# Fitting a helical minibinder to an Acinetobacter transcription elongation factor

This site on an Acinetobacter transcription elongation factor posed a mixed chemical problem. Nonpolar side chains lay among exposed backbone groups and charges of both signs, so an 88-residue minibinder had to cover the former without stranding the latter. All structures and binding effects described here were computed, not observed.

Target sequence: MLVNTKESLIKKHYEELTNMLLVAEKSISEAQKEANYHIGAMQSRYDTFKEEAQYLVDAQKIRCNELKLLIHKTSDLLQNISSIKPDNIKEGVCFTLTDGTEQKHFFIIPSGLGGVMNVKDRKYLCVSENAPVIKPFLGKKLNEYADDYEHPLENFYILEIL

Starting binder: GEEEEERKLLLFTIIVIRYDIKIIQEEVREAQEEKDLEIKAEEFAELQREERGLREFIEATENVPGYLEQVDEIKEALDEIEEELNNN

Predicted starting complex, target first:
């Protein structure tokens, strides 16, 4: 049951990244068509418009490469999901913090997107392992606190690790 | 109901990102060596990606007007940090 929830989160993240890559690749194709169009139409301003269009192509290529890296990292997490049963907070872990009244759910993903994911009526805040807010929890186990006096989650302890 | 829970989560998410911004901004201002600044720039770039993800998520959820203003404030704070990094 808990593995199924984590699997669903990772699959949803993978699908989101994959969809973003498809959009970025389409944007490259469209920008390339614009760059090619200017070759014959504007001789006196040819290099300026072509340079602007090519800049957009190059920027989208950088974004595509970034997305491919994140997709690869996410795929690795999915392939290894059953072989790792985490007992502490680290990258690739889902965890829940509580103060006894409220629960806050986190998913430590390979960086790049952030945001909130909905899985089975739970909303997970996606953070990188470098986020200052979760750093005091890294390496911590069930029932442990941040041990950081002025932390916004100072009264929260680890209820669940997936 | 569900709209109130989503609003609470988005407000919490904004609190989290503002805390992260505060900490990274303090660390950038306290960095004394070029290597320390390079490490902070890498952490800052990750935070920029998280802000973009939050903005895209909010725009997709129909909870846009009130929360986008707060995300715009977050972006302004990130731009200030970026300028500080570029000046060092």
């Amino acid at each position: 049951m808990l593995v199924n929830t984590k699997e669903s989160l990772i699959k949803k993240h993978y699908e989101e990244l994959t969809n973003m890559l498809l959009v970025a690749e389409k944007s490259i194709s469209e920008a390339q068509k614009e760059a090619n169009y200017h070759i014959g139409a504007m001789q006196s301003r040819y290099d300026t418009f072509k340079e602007e269009a090519q800049y957009l192509v190059d920027a989208q290529k950088i974004r595509c490469n970034e997305l491919k890296l994140l997709i690869h990292k996410t795929s690795d997490l999915l392939q290894n999901i059953s072989s790792i049963k985490p007992d502490n907070i680290k990258e690739g872990v889902c965890f829940t913090l509580t103060d006894g009244t409220e629960q806050k759910h986190f998913f430590i993903i390979p960086s790049g997107l952030g945001g909130v994911m909905n899985v089975k009526d739970r909303k997970y805040l996606c953070v990188s392992e470098n986020a200052p807010v979760i750093k005091p929890f890294l390496g911590k186990k069930l029932n442990e606190y941040a041990d950081d006096y002025e932390h916004p989650l100072e009264n929260f302890y680890i209820l669940e690790i997936l | 109901g569900e709209e109130e829970e989503e609003r609470k989560l988005l407000l919490f998410t904004i609190i989290v990102i503002r805390y992260d911004i505060k900490i990274i901004q303090e660390e950038v201002r306290e960095a004394q060596e070029e290597k320390d600044l390079e490490i902070k720039a890498e952490e800052f770039a990750e935070l920029q990606r998280e802000e973009r993800g939050l903005r895209e998520f909010i725009e997709a959820t129909e909870n846009v007007p009130g929360y986008l203003e707060q995300v715009d404030e977050i972006k302004e704070a990130l731009d200030e940090i970026e300028e500080e990094l570029n000046n060092n």

At the start, the binder's first helix laid L9, F12, T13 and V16 across a patch that included target V116, L125 and F106, while binder Y19 and D20 met target P132 and V133. The second helix offered glutamates to target S128, N130 and K135. Mutations always refer to the binder, and each candidate was made from and compared with the best design so far.

## 1. I15L+E46R+E50R

The I15L+E46R+E50R form was predicted to grip the target far less tightly, and had no reliable pose. Binder E46 had hydrogen-bonded to target S128 and N130, and binder E50 to the S128 backbone, whereas binder I15 only grazed target P152. Arginine cannot accept such bonds and may have been repelled by target K135.

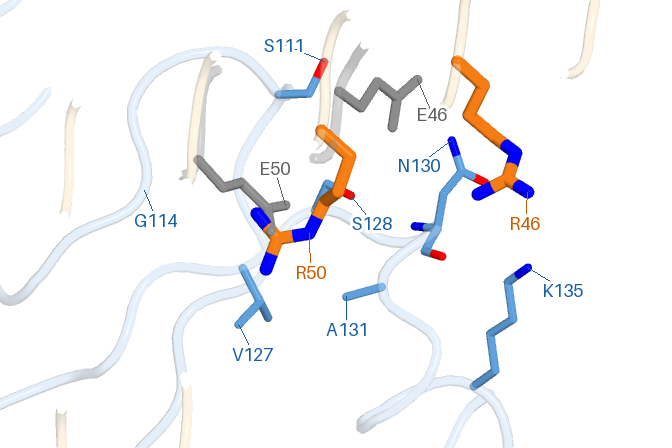
E46R and E50R overlaid on the earlier pose near target S128, N130 and K135, with old side chains gray, new ones orange and target residues blue. In every panel, a dashed line is a polar contact in that particular model; the discussion ignores those that don't recur across predictions.

## 2. T13A+R49D+A60K

Introducing T13A+R49D+A60K raised predicted binding, and this became the best design so far. In the second helix, binder K60 gained a salt bridge to target E16 and a hydrogen bond to the target G114 backbone, a plausible source of the gain. Binder A13 touched target L125 less than threonine had, and binder D49 made no steady contact. The pose shifted, bringing binder F57 against target G114, G115 and L125 at the cost of some earlier contacts.

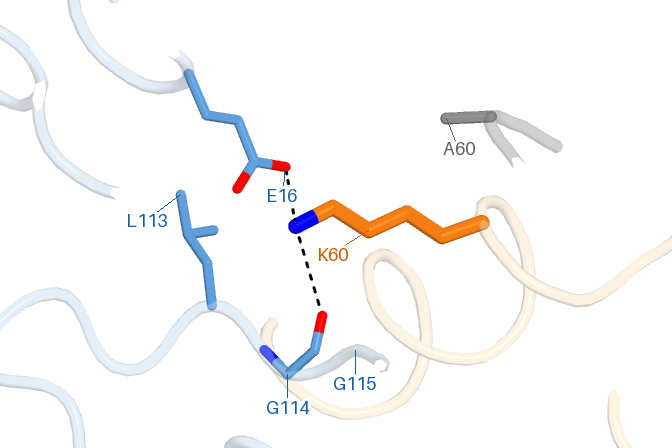
A60K near target E16 and G114, with the old binder overlaid on the new pose.

## 3. D20N+K60A+N63G

The short version for D20N+K60A+N63G was likely much worse binding, with no dependable pose. Alanine removed the bridge to target E16. Binder D20 had hydrogen-bonded to the target V133 backbone, a role asparagine might fill less well. Binder N63 had no steady partner, but glycine can loosen a helix.

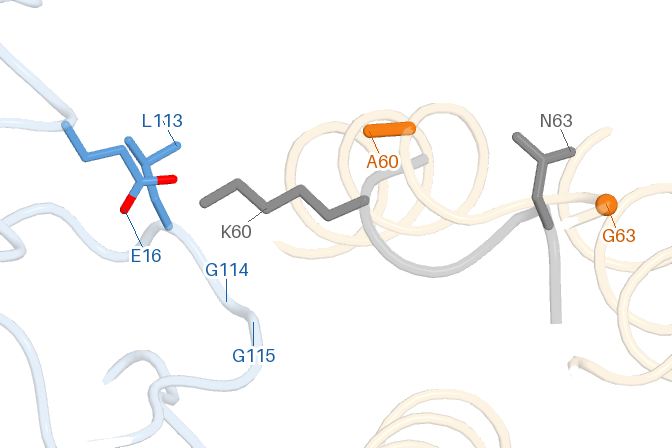
K60A and N63G overlaid on the earlier pose near target E16 and G114.

## 4. E5F+Y19M+E50A

Our calculations indicated that E5F+Y19M+E50A strongly disfavored complex formation, leaving the pose uncertain. Binder Y19 had rested against target P132, V133, H151 and P152, and methionine lacks the flat face that suits proline rings. Binder E50 also surrendered a salt bridge to target K135, while binder E5 had been peripheral.

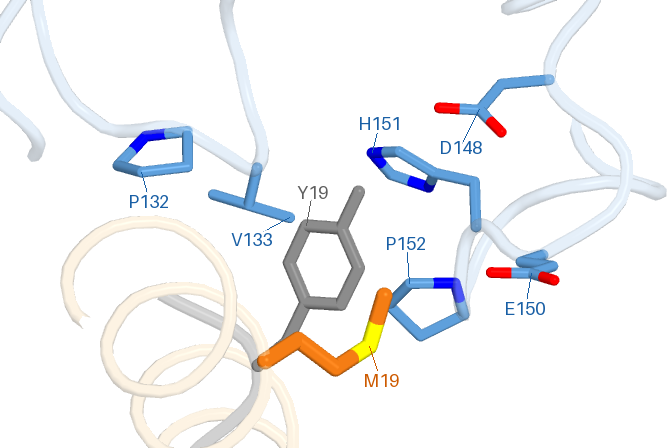
Y19M overlaid on the earlier pose near target P132, H151 and P152.

## 5. F12Y+G53A+E56M

The modelled interface after F12Y+G53A+E56M was plausibly far less stable, with no settled pose. Binder F12 had nestled among target K104, F106, L125 and L153, where a hydroxyl might lack a partner. A methyl at binder position 53 could have crowded target G112, and binder E56 gave up its bridge to target R63.

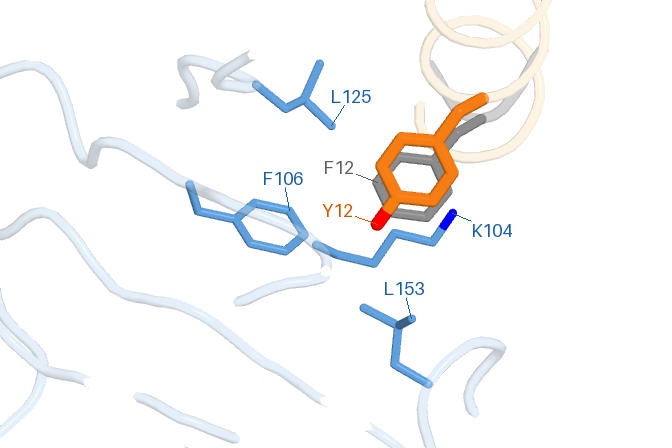
F12Y beside target K104, F106, L125 and L153.

## 6. A13M+Y19M+R52W

A13M+Y19M+R52W left a much weaker predicted binder that could not be placed reliably. Tryptophan removed a like-charge pairing between binder R52 and target R63. Any relief was apparently outweighed, perhaps by losing the ring at binder position 19 or by adding bulk at position 13, beside target L125.

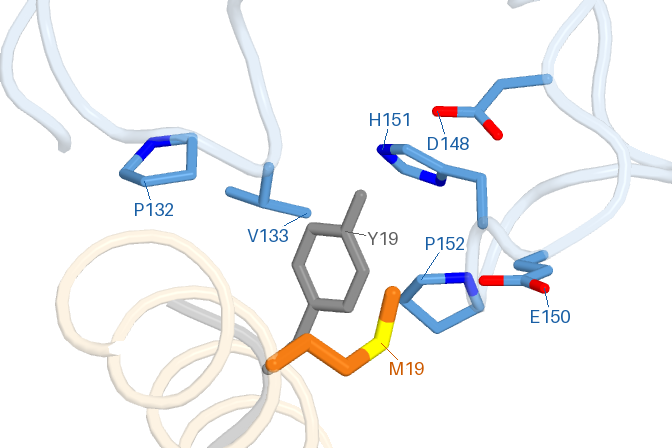
Y19M overlaid on the earlier pose near target P132, V133 and P152.

## 7. L9F+E56A

The L9F+E56A form was expected to hold the target less tightly. Binder F9 reached the same target residues as leucine, V116 and K123, while alanine forfeited the bridge to target R63. The pose moved, separating binder F12 from target L125 and binder F57 from target G114 and G115.

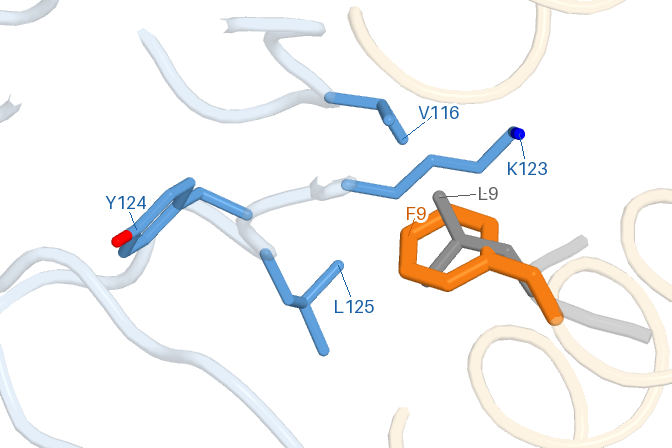
L9F beside target V116 and K123.

## 8. I24L+F57Y

Introducing I24L+F57Y lowered predicted binding. Binder L24 lost isoleucine's faint touch on target P132. Binder Y57 met target V116 instead of G114, G115 and L125, perhaps because its hydroxyl fitted that close contact poorly. The shifted pose restored some polar contacts but broke the bridges to target E16 and R63.

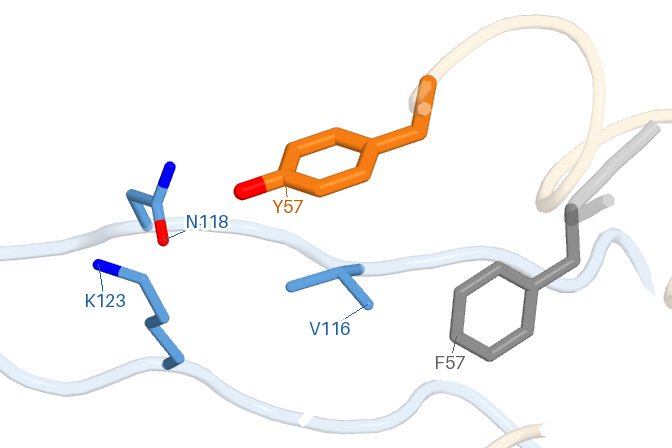
F57Y near target V116 and K123, with the old binder overlaid on the new pose.

## 9. F44L+D49R+K60A

For F44L+D49R+K60A, the forecast was much worse binding and no trustworthy pose. Neither binder F44 nor D49 had held a steady contact, so the clearest loss was binder K60's hold on target E16 and G114.

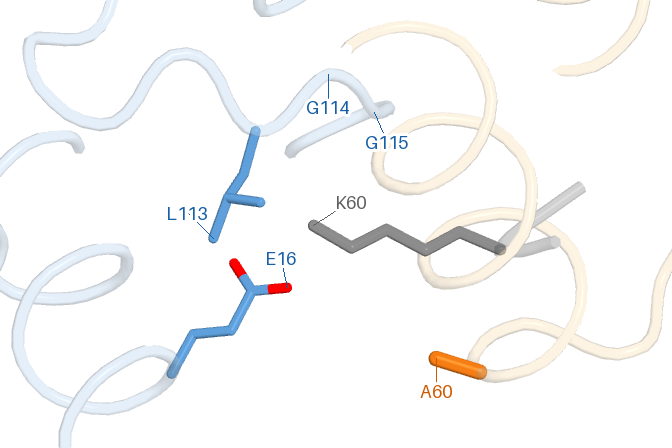
K60A overlaid on the earlier pose near target E16 and G114.

## 10. A13T+K22R+K60A

Calculations indicated that A13T+K22R+K60A greatly disfavored the complex, whose geometry was unresolved. Binder A13 and K22 had only brushed target L125 and E150, respectively, which again cast suspicion on the missing K60. Yet the starting binder had docked with both T13 and A60, so context evidently mattered.

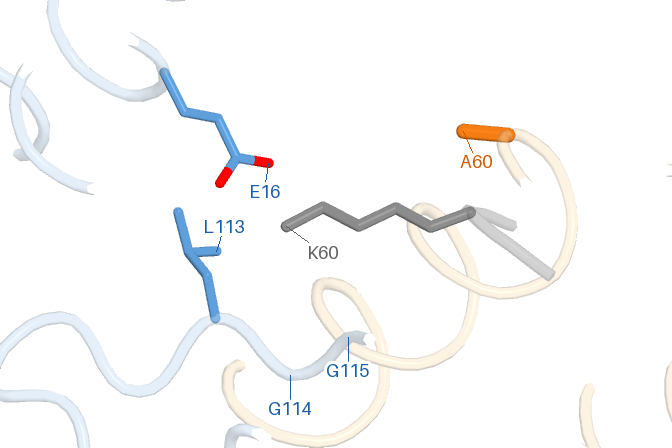
K60A overlaid on the earlier pose beside target E16, L113 and G114.

## 11. F12W+A13S+K60R

After F12W+A13S+K60R, the computed interface was plausibly less stable. Binder R60 preserved both of lysine's interactions, and binder S13 made only light contacts. Binder W12 kept target K104 and F106 but lost L125 and L153, suggesting that the larger ring fitted less well.

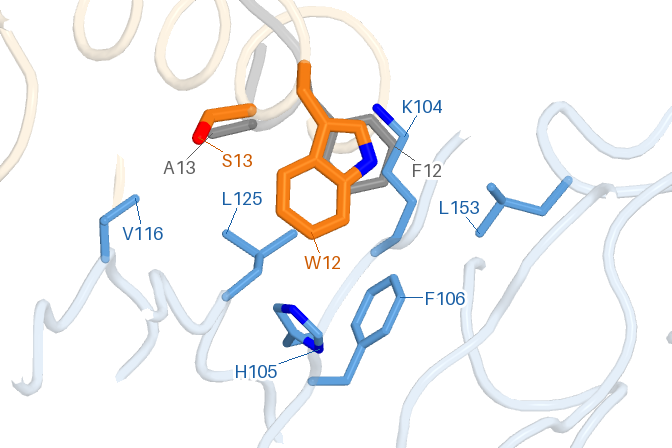
F12W and A13S near target K104, F106, L125 and L153.

## 12. Y19M+E56V

Y19M+E56V left the binder far weaker in prediction, without a credible pose. It sacrificed both the ring against the target's prolines and the bridge to target R63. Valine's poor helix propensity may have added to the cost.

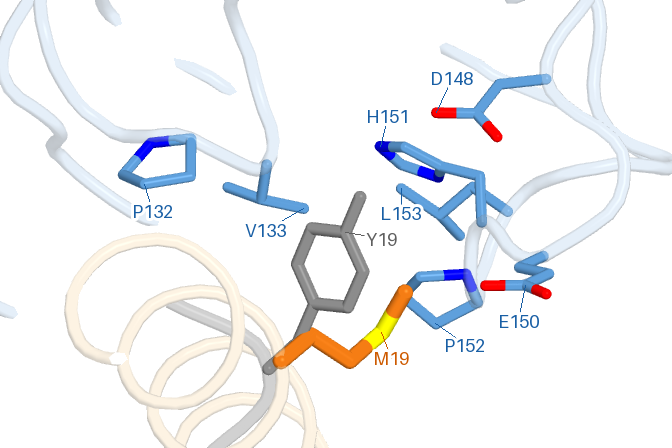
Y19M overlaid on the earlier pose near target P132, H151 and P152.

## 13. E50Q+E56F+Q70N

The E50Q+E56F+Q70N form was predicted to grip far more tightly and became the best design so far. Binder F56 traded the bridge to target R63 for contact with target M20, L113 and G114. The bridge was therefore dispensable, perhaps because a ring covered nonpolar surface better than the methionine, alanine or valine tried alongside other mutations. Binder Q50 hydrogen-bonded to the target N130 backbone, and binder E46 took over pairing with target K135. Binder position 70, in a loop, still made no steady contact.

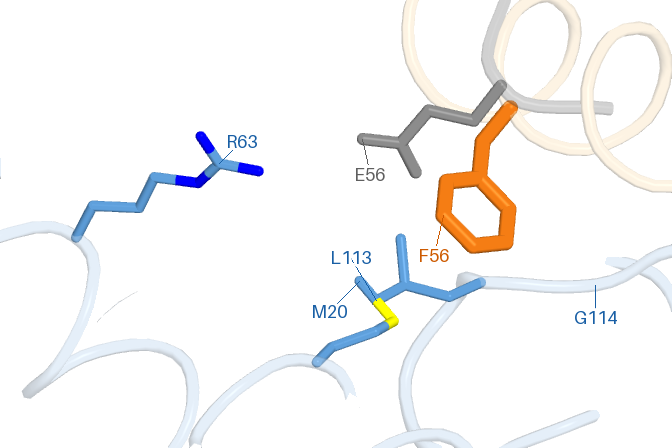
E56F beside target M20, R63, L113 and G114.

## 14. E5R+L9I+Y19H

Introducing E5R+L9I+Y19H sharply reduced expected binding, and no clear pose emerged. Histidine kept a ring at binder position 19, but a smaller, more polar one. Isoleucine altered the shape presented to target V116 and K123, while binder E5 had had no steady partner.

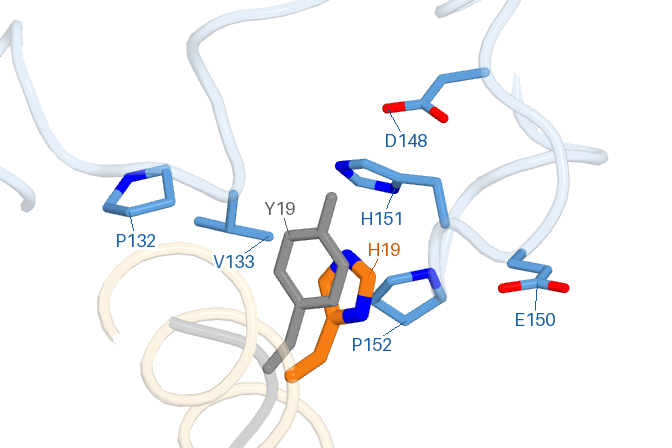
Y19H overlaid on the earlier pose near target P132, H151 and P152.

## 15. F56E+K60A

In brief, F56E+K60A likely made binding much worse. The pose shifted and neither new residue held a steady contact. The nonpolar contacts with target M20 and L113 and the bridge to target E16 vanished together, so their contributions could not be separated.

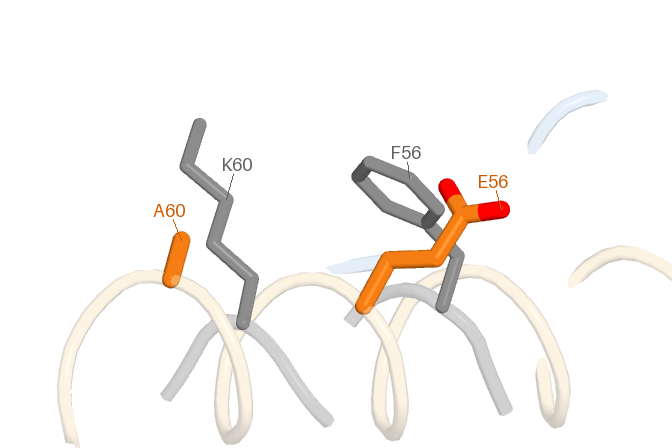
F56E and K60A, with the old binder overlaid on the new pose and no target residue close enough to draw.

## 16. F12L+Y19K+F57L

By our calculations, F12L+Y19K+F57L heavily disfavored association and gave no reliable pose. It removed three interface rings, including binder F57, which by then spanned target G114, G115 and L125 through V127. The replacements probably covered these surfaces less fully.

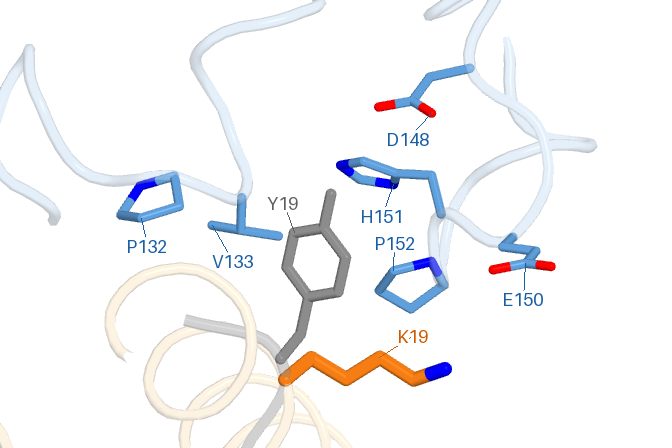
Y19K overlaid on the earlier pose near target P132, E150 and P152.

## 17. R7Y+E76R

The modelled interface after R7Y+E76R was plausibly more stable, and both mutations were kept. Neither position, in the first and third helices respectively, made steady target contact before or after, so direct contacts did not explain the gain. The pose shifted: binder E2 paired with target K123, while binder E46 lost its bridge to target K135.

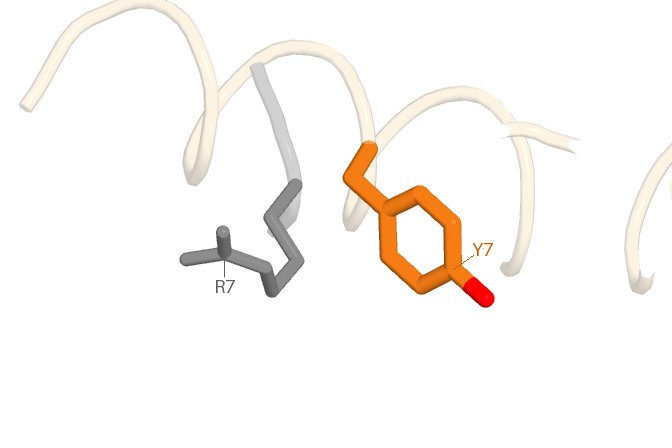
R7Y, with no target residue close enough to draw.

## The resulting design

Candidate 17 was the best overall, with a confidently modelled interface and far better predicted binding than the start. It carried R7Y+T13A+R49D+E50Q+E56F+A60K+Q70N+E76R.

Final binder: GEEEEEYKLLLFAIIVIRYDIKIIQEEVREAQEEKDLEIKAEEFAELQDQERGLRFFIEKTENVPGYLENVDEIKRALDEIEEELNNN

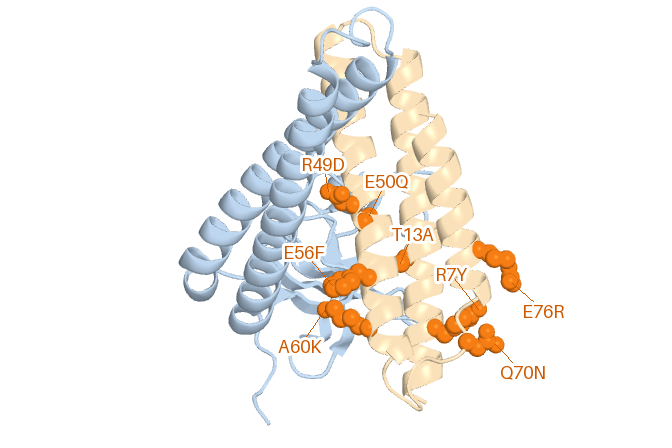
The final complex, with the target pale blue, the binder pale orange and side chains that differ from the start as orange spheres.

## What the predictions favored

On the binder's first helix, the predictions favored phenylalanine at 12 against target F106, L125 and L153, and tyrosine at 19 against target P132 and P152. Aliphatic L9 and V16 flanked the phenylalanine, position 13 stayed small, and D20 accepted a backbone hydrogen bond from target V133.

On the second helix, they favored a positive side chain at binder position 60 for target E16, phenylalanine at 57 near target V116, and hydrogen-bonding groups at 46 and 50. In the final pose, binder E43 paired with target K135 and binder D49 with target R63. Phenylalanine at binder position 56 accompanied the largest gain, although its contacts did not persist in that pose.

The changes to avoid were replacing the rings at binder positions 12, 19 or 57, removing the charge at 60, and placing arginines at 46 and 50. Because mutations always came in groups, these preferences remained inferences, best supported where the same pattern recurred.